The target is a rhodanese-like domain-containing protein from Acidimicrobiales.

Target sequence: MGQADRRRTTVAELLAEARRGLRRFGPEELAAALNAGPGTDPVPGSDARPLVIDIRDRDDRERTGMIPGSVSIPLLVLEWRCDPTAGHSHPAVQSLDQPLVTVCNEGYTSSFAAASLKRLGFEQAADLEGGVGGWGAAGLPLVQPSPPA

Starting binder, a nanobody numbered sequentially along its chain: QVQLVESGGGLVQPGGSLRLSCAASGFTGNVIYMAWFRQAPGKEREGVSWLIFYNGEPTYVDSVKDRFTISRHNANNTVYLQMNMLKPEDTAIYYCAALEIVYEDGRAKLETYWGQGTQVTVSS

Backbone model:
């Protein structure tokens, strides 16, 4: 009620801005993209399998498991671990043309993360609607994180 | 028509080993995983192990970790469950399951399939 008297951006408006022009996968759609065989293009205009980036902290990853084949890059360091000019790129982040799909628990913070990656030049950056929660609810597999190398 | 056929069940002493096989045919789309579930008498069916097809990653429930190994024949859709160090609590009907992505009207859909099951009994 009192919020209506102040000119400001709400979290809902901030989220809507982040999602403008952002590709968002449903769980079945992302599963299809990860399972695409030869000659199938699961992402329009892309020949590459998406890299799923789990931006959650360790406790969340251990509690629920992770999408198989995903990598951990916590939100706090995401841009530094993805930007090739920073000198700390994650080995799985290989090209600005690569489809990157950020995931969080419920699909809110991942939209901010994906929008940030688009600003870095990852034009195929996207997130997962419903997050890891929606993925698991769809009956899709989750695996325990691997120990550090 | 998708068919999953399990084999390799039987009676074994505690500490023994068995190897289950699941021969799958009839997929028209891409397989996400093949998996083993089990149902002990008076209990609900529970997952045991999954093999993720798109990256080859195996996963296991804690109670069977380090004793069971899921694997795949490299030339077809046959999946195995090597069960070592078997315990009486592993006694159950073991079911093969598969999750397939199929396309209907351009939309991805998930289809789940089950085999008929094979009995594993671990008893002195």
């Amino acid at each position: 009620m009192g919020q209506a008297d102040r000119r400001r951006t709400t979290v809902a408006e901030l989220l809507a801005e982040a999602r403008r022009g952002l590709r968002r996968f449903g769980p079945e759609e992302l599963a299809a993209a990860l399972n695409a065989g030869p000659g199938t293009d699961p992402v329009p205009g892309s020949d590459a399998r998406p890299l799923v980036i789990d931006i959650r902290d360790r406790d969340d990853r251990e509690r629920t498991g992770m999408i198989p084949g995903s990598v951990s890059i916590p939100l706090l360091v995401l841009e530094w671990r993805c930007d090739p000019t920073a000198g700390h790129s994650h080995p799985a982040v290989q090209s600005l043309d690569q489809p990157l799909v950020t995931v969080c628990n419920e699909g809110y913070t991942s939209s901010f993360a994906a929008a940030s990656l688009k600003r870095l030049g990852f034009e195929q950056a996207a997130d997962l609607e419903g997050g890891v929660g929606g993925w698991g609810a769809a009956g899709l597999p989750l695996v325990q994180p691997s120990p550090p190398a | 028509q998708v068919q999953l056929v399990e084999s390799g069940g039987g009676l074994v002493q505690p500490g023994g080993s068995l190897r289950l096989s699941c021969a799958a045919s009839g997929f028209t789309g891409n397989v996400i995983y093949m998996a083993w579930f089990r149902q002990a008498p008076g209990k609900e069916r529970e997952g045991v192990s999954w093999l993720i097809f798109y990256n080859g990653e195996p996963t296991y429930v804690d109670s069977v970790k380090d004793r069971f190994t899921i694997s795949r024949h490299n030339a077809n859709n046959t999946v195995y469950l090597q069960m070592n160090m078997l315990k009486p609590e592993d006694t159950a009907i073991y079911y093969c399951a598969a999750l397939e992505i199929v396309y209907e009207d351009g939309r991805a859909k998930l289809e789940t399939y089950w085999g008929q099951g094979t009995q594993v009994t671990v008893s002195s």

All structures and binding effects described here are computed predictions, not experimental measurements.

## Round 1: position 52

In the binder's CDR2 loop, I52 rests against target P68 and P141. What does the mutation I to T at position 52 do?

Prediction: It is predicted to impair binding severely, and the starting sequence remains the working design. The variant has no reliably modelled binding position. Proline rings offer a nonpolar surface, which the smaller, more polar threonine probably covers less well.

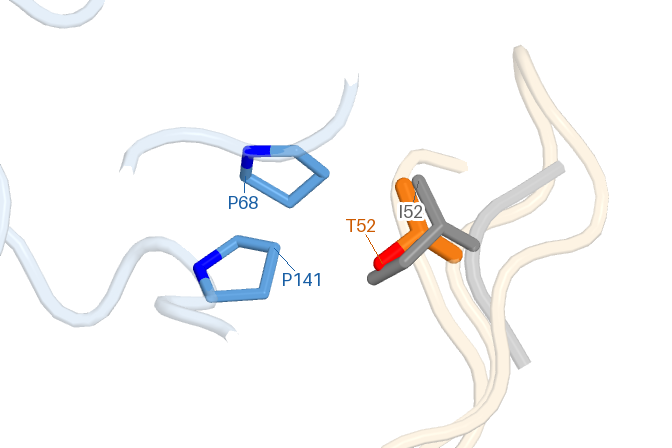
I to T at position 52, with the old side chain in gray, the new one in orange, and target P68 and P141 in blue. Each close-up shows one of several predicted models, with close polar atoms joined by dashes; a bond that most other predictions lack is treated as absent in the text.

## Round 2: position 99

L99 in CDR3 only grazes target G139 and L140. How does the binder respond to L to I at position 99?

Prediction: Predicted affinity falls steeply, so L99 stays. The complex can no longer be modelled with confidence. Isoleucine is the same size but branches closer to the backbone, which might disturb the loop; the faint original contacts do not explain so large a loss.

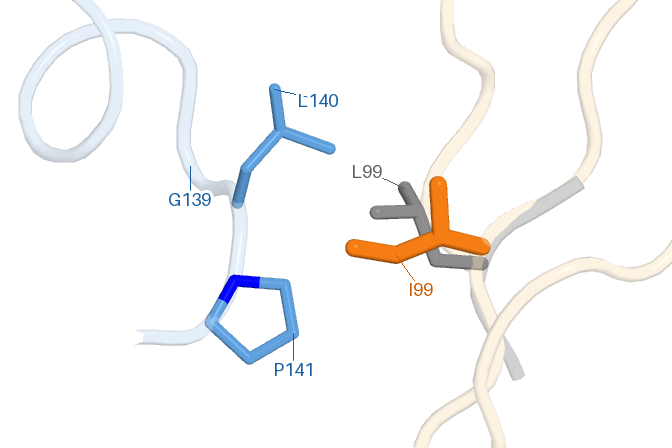
L to I at position 99, with target G139, L140 and P141.

## Round 3: position 111

E111 in CDR3 makes no lasting contact with the target. What follows from reversing its charge with E to K at position 111?

Prediction: The mutation is predicted to improve binding, and K111 enters the working design. Lysine has no steady partner on the target either, so contacts do not account for the gain. One possibility is a more favorable long-range interaction with the target's acidic E28 and E29.

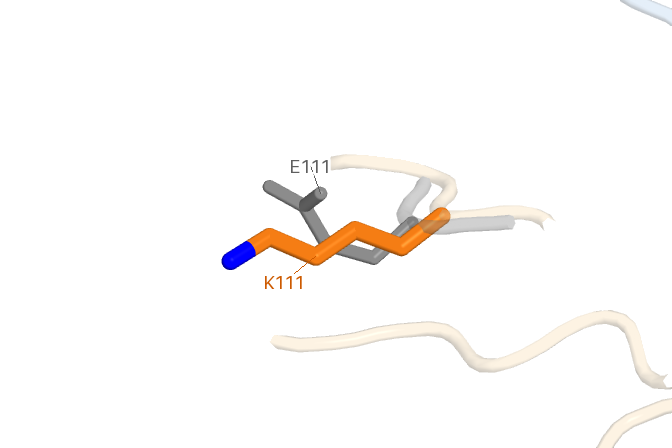
E to K at position 111, with no target residue near enough to draw.

## Round 4: position 108

A108 in CDR3 lies against target E28. What is the effect of A to P at position 108?

Prediction: Predicted affinity rises, and P108 is carried forward alongside K111. Proline keeps the contact with target E28 and also reaches E29. The extra surface of its ring probably helps, and its restricted backbone may also steady the loop.

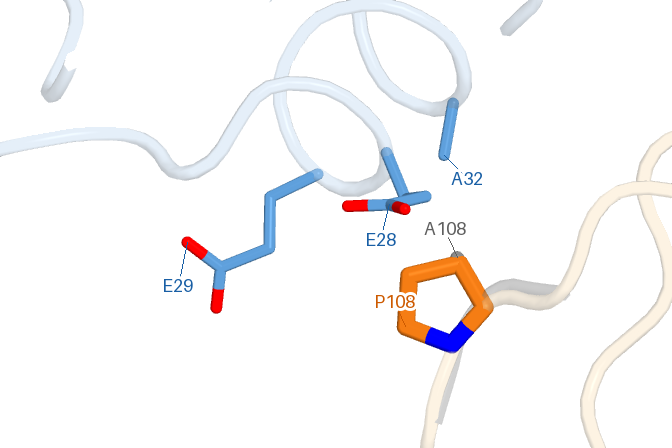
A to P at position 108, with target E28, E29 and A32.

## Round 5: position 30

In CDR1, N30 touches target N35. How does N to T at position 30 compare with the working design?

Prediction: It is predicted to impair binding and is set aside. Threonine still meets target N35, but binder I101 loses its contact with target E28. A side chain that branches next to the backbone may shift how the binder sits against this helix.

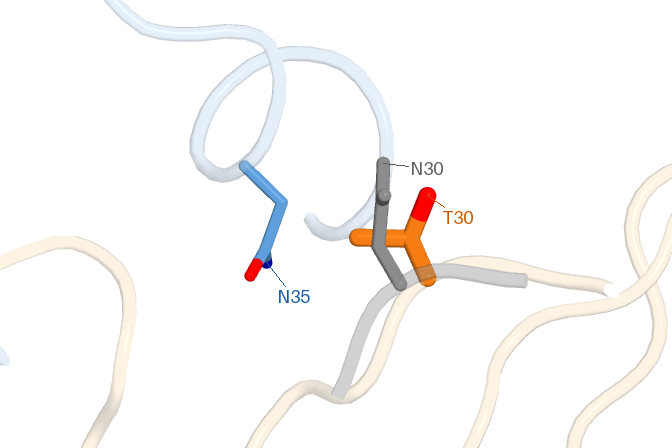
N to T at position 30, with target N35.

## Round 6: position 57

E57 in CDR2 brushes target G69. What happens when E to F at position 57 exchanges a charge for an aromatic ring?

Prediction: Predicted affinity falls, and the working design keeps E57. Phenylalanine finds no steady contact with the target. The mutation may simply leave a nonpolar ring exposed to water, where glutamate is more at home.

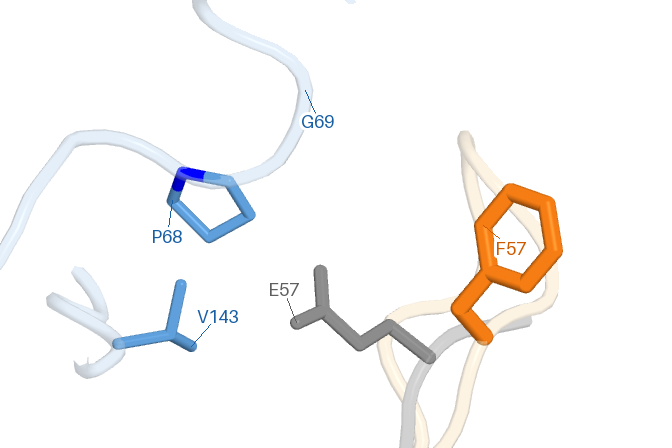
E to F at position 57, with target P68, G69 and V143.

## Round 7: position 108

Binder P108 sits against target E28 and E29. What comes of P to L at position 108?

Prediction: Predicted affinity is about the same, so P108 is retained. Leucine touches target E28 and E29 and extends to A32, without a clear benefit. This suggests that reaching E29, which both side chains do, matters more than proline's rigidity.

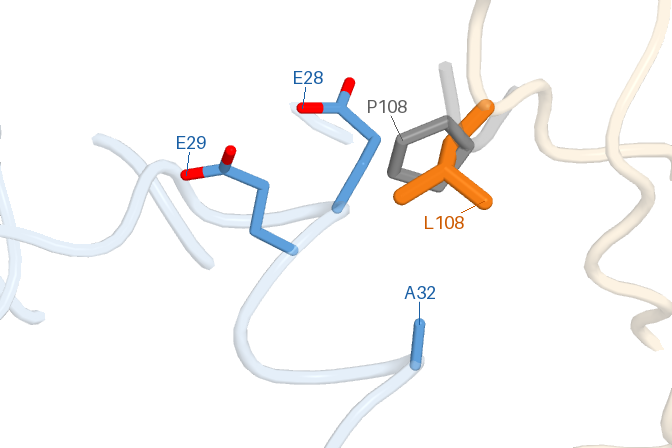
P to L at position 108, with target E28, E29 and A32.

## Round 8: position 110

L110 in CDR3 sits among target E28, A138 and L140. How does the design fare with L to F at position 110?

Prediction: The mutation is predicted to impair binding greatly, and L110 stays. No dependable bound arrangement emerges. Both residues are nonpolar, so the likely problem is shape: a broad, rigid ring may not fit the space that leucine occupies.

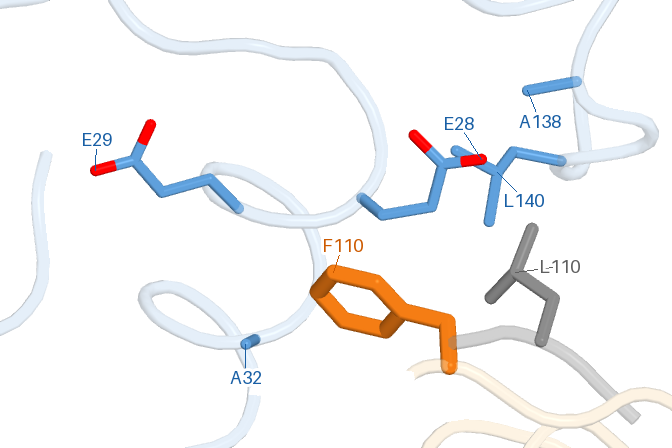
L to F at position 110, with target residues including E28, A138 and L140.

## Round 9: position 30

Binder N30 is in contact with target N35. What does removing its side chain, with N to G at position 30, do?

Prediction: Predicted affinity rises, and G30 joins P108 and K111 in the working design. Glycine itself hardly reaches target N35, but nearby binder I32 gains contacts with target A31 and N35. Less bulk or greater backbone freedom probably lets CDR1 settle against the helix.

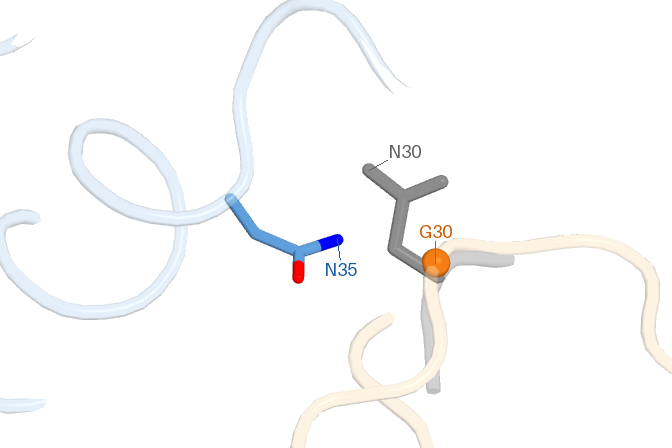
N to G at position 30, with target N35.

## Round 10: position 30

Binder G30 makes only glancing contact with target N35. What is the result of G to K at position 30?

Prediction: Predicted affinity falls sharply, so G30 remains. Lysine touches target N35 and T40 and forms a hydrogen bond to T40, while binder I32 loses its contact with target N35. The long side chain may hold the loop off the helix, at a cost the new bond cannot repay.

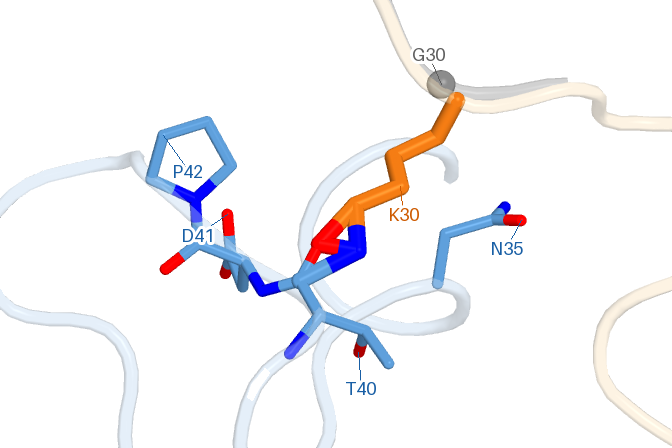
G to K at position 30, with target N35, T40, D41 and P42.

## Round 11: position 103

Y103 in CDR3 just skims target A32. How does Y to L at position 103 affect binding?

Prediction: Modelled binding is essentially unchanged, and the working design keeps Y103. Leucine has no persistent target contact, although binder E57 now meets target V143. Position 103 seems to contribute little to the interface with either side chain.

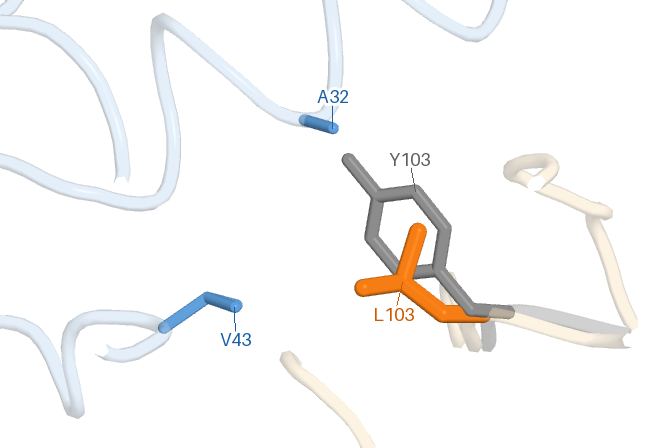
Y to L at position 103, with target A32 and V43.

## Round 12: position 31

V31 in CDR1 has marginal contact with target N35. What follows from V to I at position 31?

Prediction: Predicted affinity holds about level, and V31 stays. Isoleucine's contact with target N35 is just as faint, so the added carbon probably finds no target surface to cover.

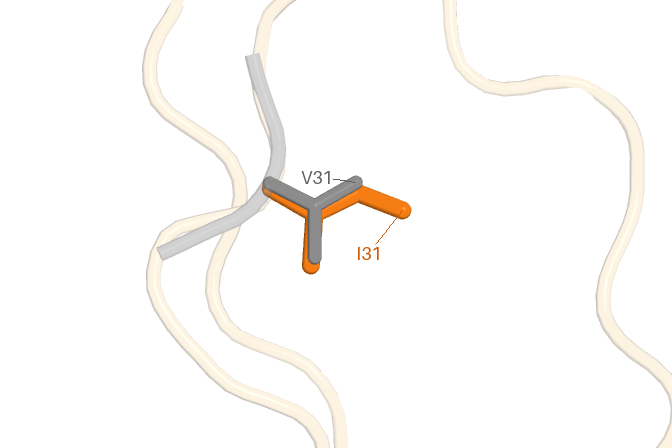
V to I at position 31, with no target residue close enough to be shown.

## Round 13: position 101

I101 in CDR3 lies along a target helix, against E28, A31 and A32. What happens with I to K at position 101?

Prediction: It is predicted to impair binding severely and is not kept. The binder cannot be placed on the target with confidence. Although target E28 could in principle pair with lysine, the alanines form a nonpolar patch where burying a charge is probably costly.

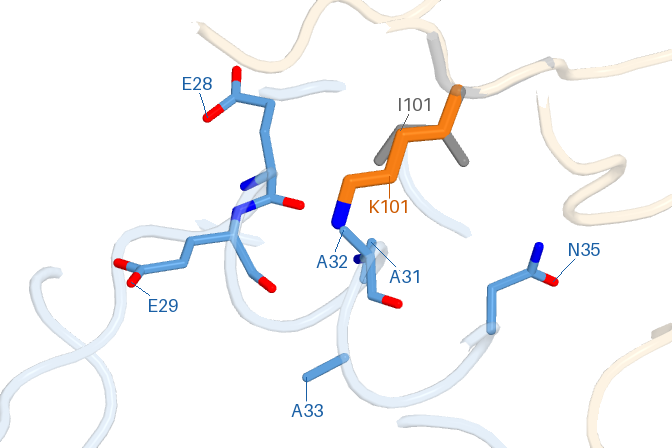
I to K at position 101, laid onto the earlier design's pose, with target residues including E28, A31 and A32.

## Round 14: position 54

Y54 in CDR2 rests on target L34 and P68 and hydrogen-bonds to the backbone of P68, while its own backbone bonds to target R49. What does Y to V at position 54 do?

Prediction: Predicted affinity falls, so Y54 is retained. Valine keeps only the nonpolar contact with target P68. Elsewhere, binder I32, L99 and L110 lose touch with target A31, L140 and A138, respectively. Valine is probably too short to fill this site, and the wider interface appears to loosen.

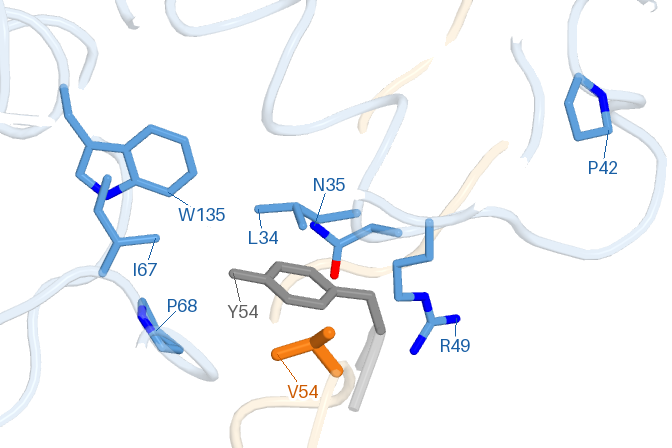
Y to V at position 54, with target residues including L34, R49 and P68.

## Round 15: position 55

N55 in CDR2 lightly touches target P68 and G69. How does N to F at position 55 turn out?

Prediction: Predicted affinity scarcely moves, and N55 stays. Phenylalanine lies against target P68, G69 and V143, but the backbone of binder Y54 loses its hydrogen bond to target R49. The gain and the loss may roughly cancel.

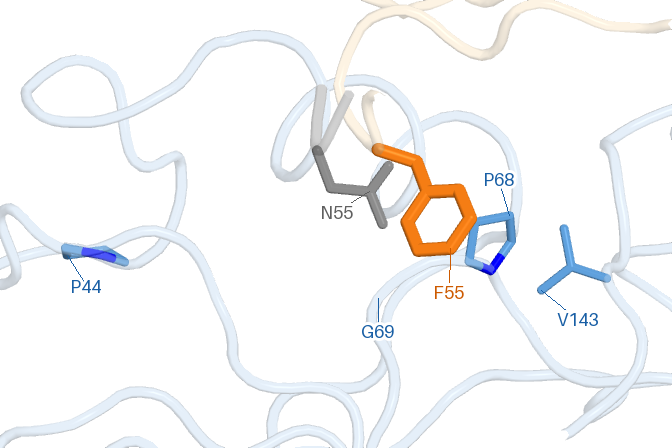
N to F at position 55, with target P44, P68, G69 and V143.

## Round 16: position 54

Binder Y54 contacts target L34 and P68, with hydrogen bonds to target R49 and the P68 backbone. What is the effect of Y to R at position 54?

Prediction: The mutation is predicted to impair binding greatly, and the working design is unchanged. Arginine hydrogen-bonds to the backbone of target L34 but leaves P68 and lies against target R49, where the positive charges likely repel. Binder I32 also loses target A31, and new contacts from binder I52 and E57 to target V143 do not make up the difference.

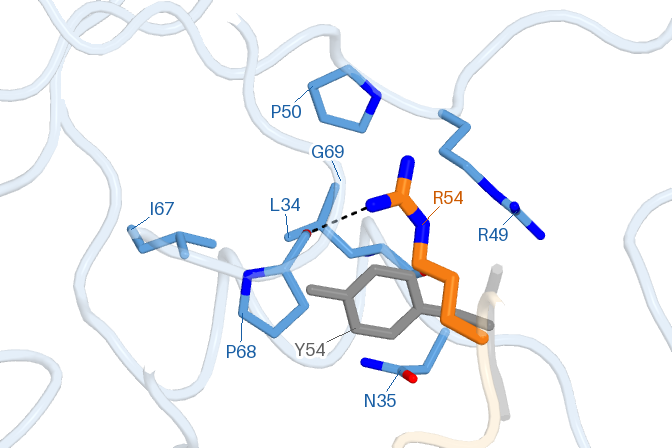
Y to R at position 54, with target residues including L34, R49 and P68.

## Round 17: position 101

Binder I101 touches target E28, A31 and A32. How does the design respond to I to R at position 101?

Prediction: Predicted affinity falls by a wide margin, and I101 stays. As with lysine, no trustworthy model of the complex results. Together, these variants suggest that this face of the helix suits a compact nonpolar side chain far better than a long, positively charged one.

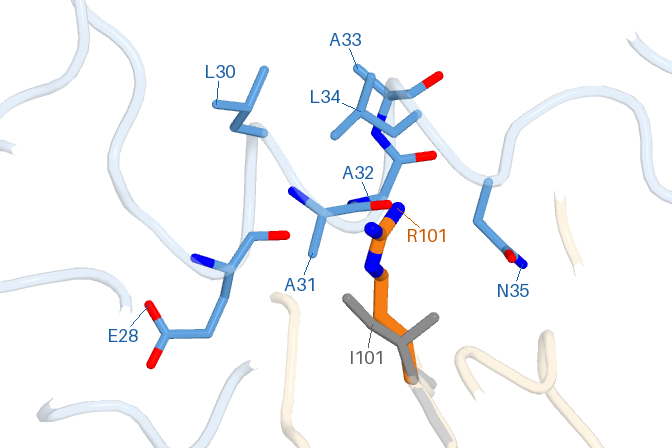
I to R at position 101, laid onto the earlier design's pose, with target residues including E28, A31 and A32.

## Round 18: position 54

Binder Y54 covers target L34 and P68 and is hydrogen-bonded to target R49 and the P68 backbone. What comes of Y to I at position 54?

Prediction: It is predicted to impair binding, so Y54 remains. Isoleucine preserves the contacts with target L34 and P68 and the backbone bond to R49. However, the hydrogen bond to P68 disappears, and binder I101 loses target A31. Every replacement tried here lacks that bond, which suggests that tyrosine's reach and hydroxyl group matter along with its nonpolar surface.

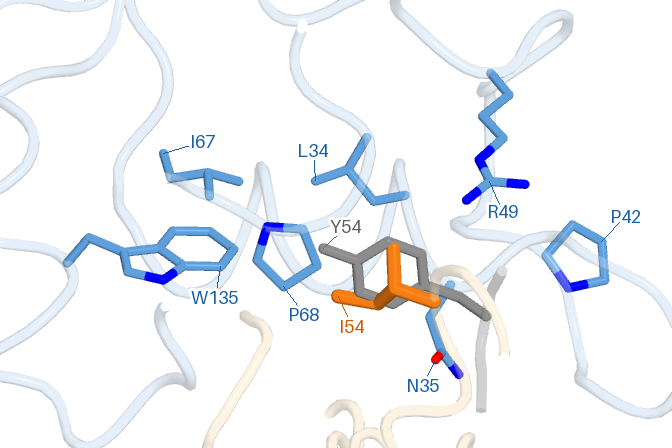
Y to I at position 54, with target residues including L34, R49 and P68.

## The final design

The best design overall combines E to K at position 111, A to P at position 108 and N to G at position 30. Its predicted binding is far better than that of the starting nanobody, and its interface is modelled with confidence.

Final sequence: QVQLVESGGGLVQPGGSLRLSCAASGFTGGVIYMAWFRQAPGKEREGVSWLIFYNGEPTYVDSVKDRFTISRHNANNTVYLQMNMLKPEDTAIYYCAALEIVYEDGRPKLKTYWGQGTQVTVSS

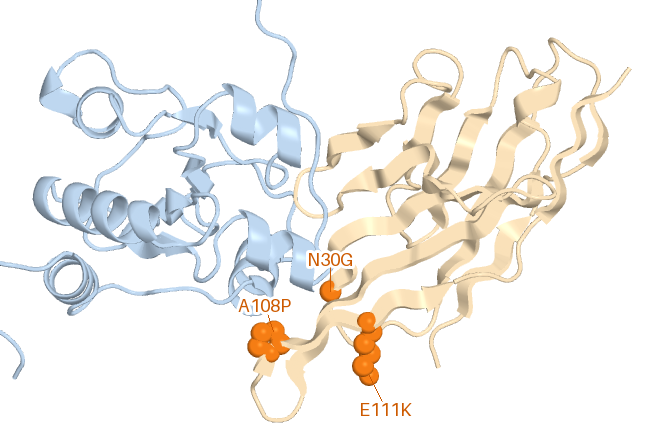
The whole final complex, with the target in pale blue, the binder in pale orange and the side chains that differ from the start as orange spheres.

## What this target wants from a binder

The predictions favor a largely nonpolar interface with closely fitted shapes. In CDR3, I101 covers target E28, A31 and A32, L110 meets target E28, A138 and L140, and L99 adjoins target L140. In CDR2, I52 spans target P68 and P141, while Y54 combines nonpolar contact with hydrogen bonding and outperforms each replacement tried. Binder I32, Y33 and T59 complete the interface, though their preferences are untested.

Around this core, the predictions favor glycine at binder position 30, apparently making way for I32, and proline or leucine at 108, reaching target E29. Lysine is preferred to glutamate at 111 despite having no steady contact. Positions 31, 55 and 103 tolerate the mutations tried but gain nothing clear from them.

The changes to avoid, on these predictions, are a positive charge at binder position 54 or 101, valine or isoleucine at 54, threonine at 52, threonine or lysine at 30, and phenylalanine at 57. Even nonpolar exchanges need care, since the modelled complex strongly prefers leucine to isoleucine at 99 and to phenylalanine at 110.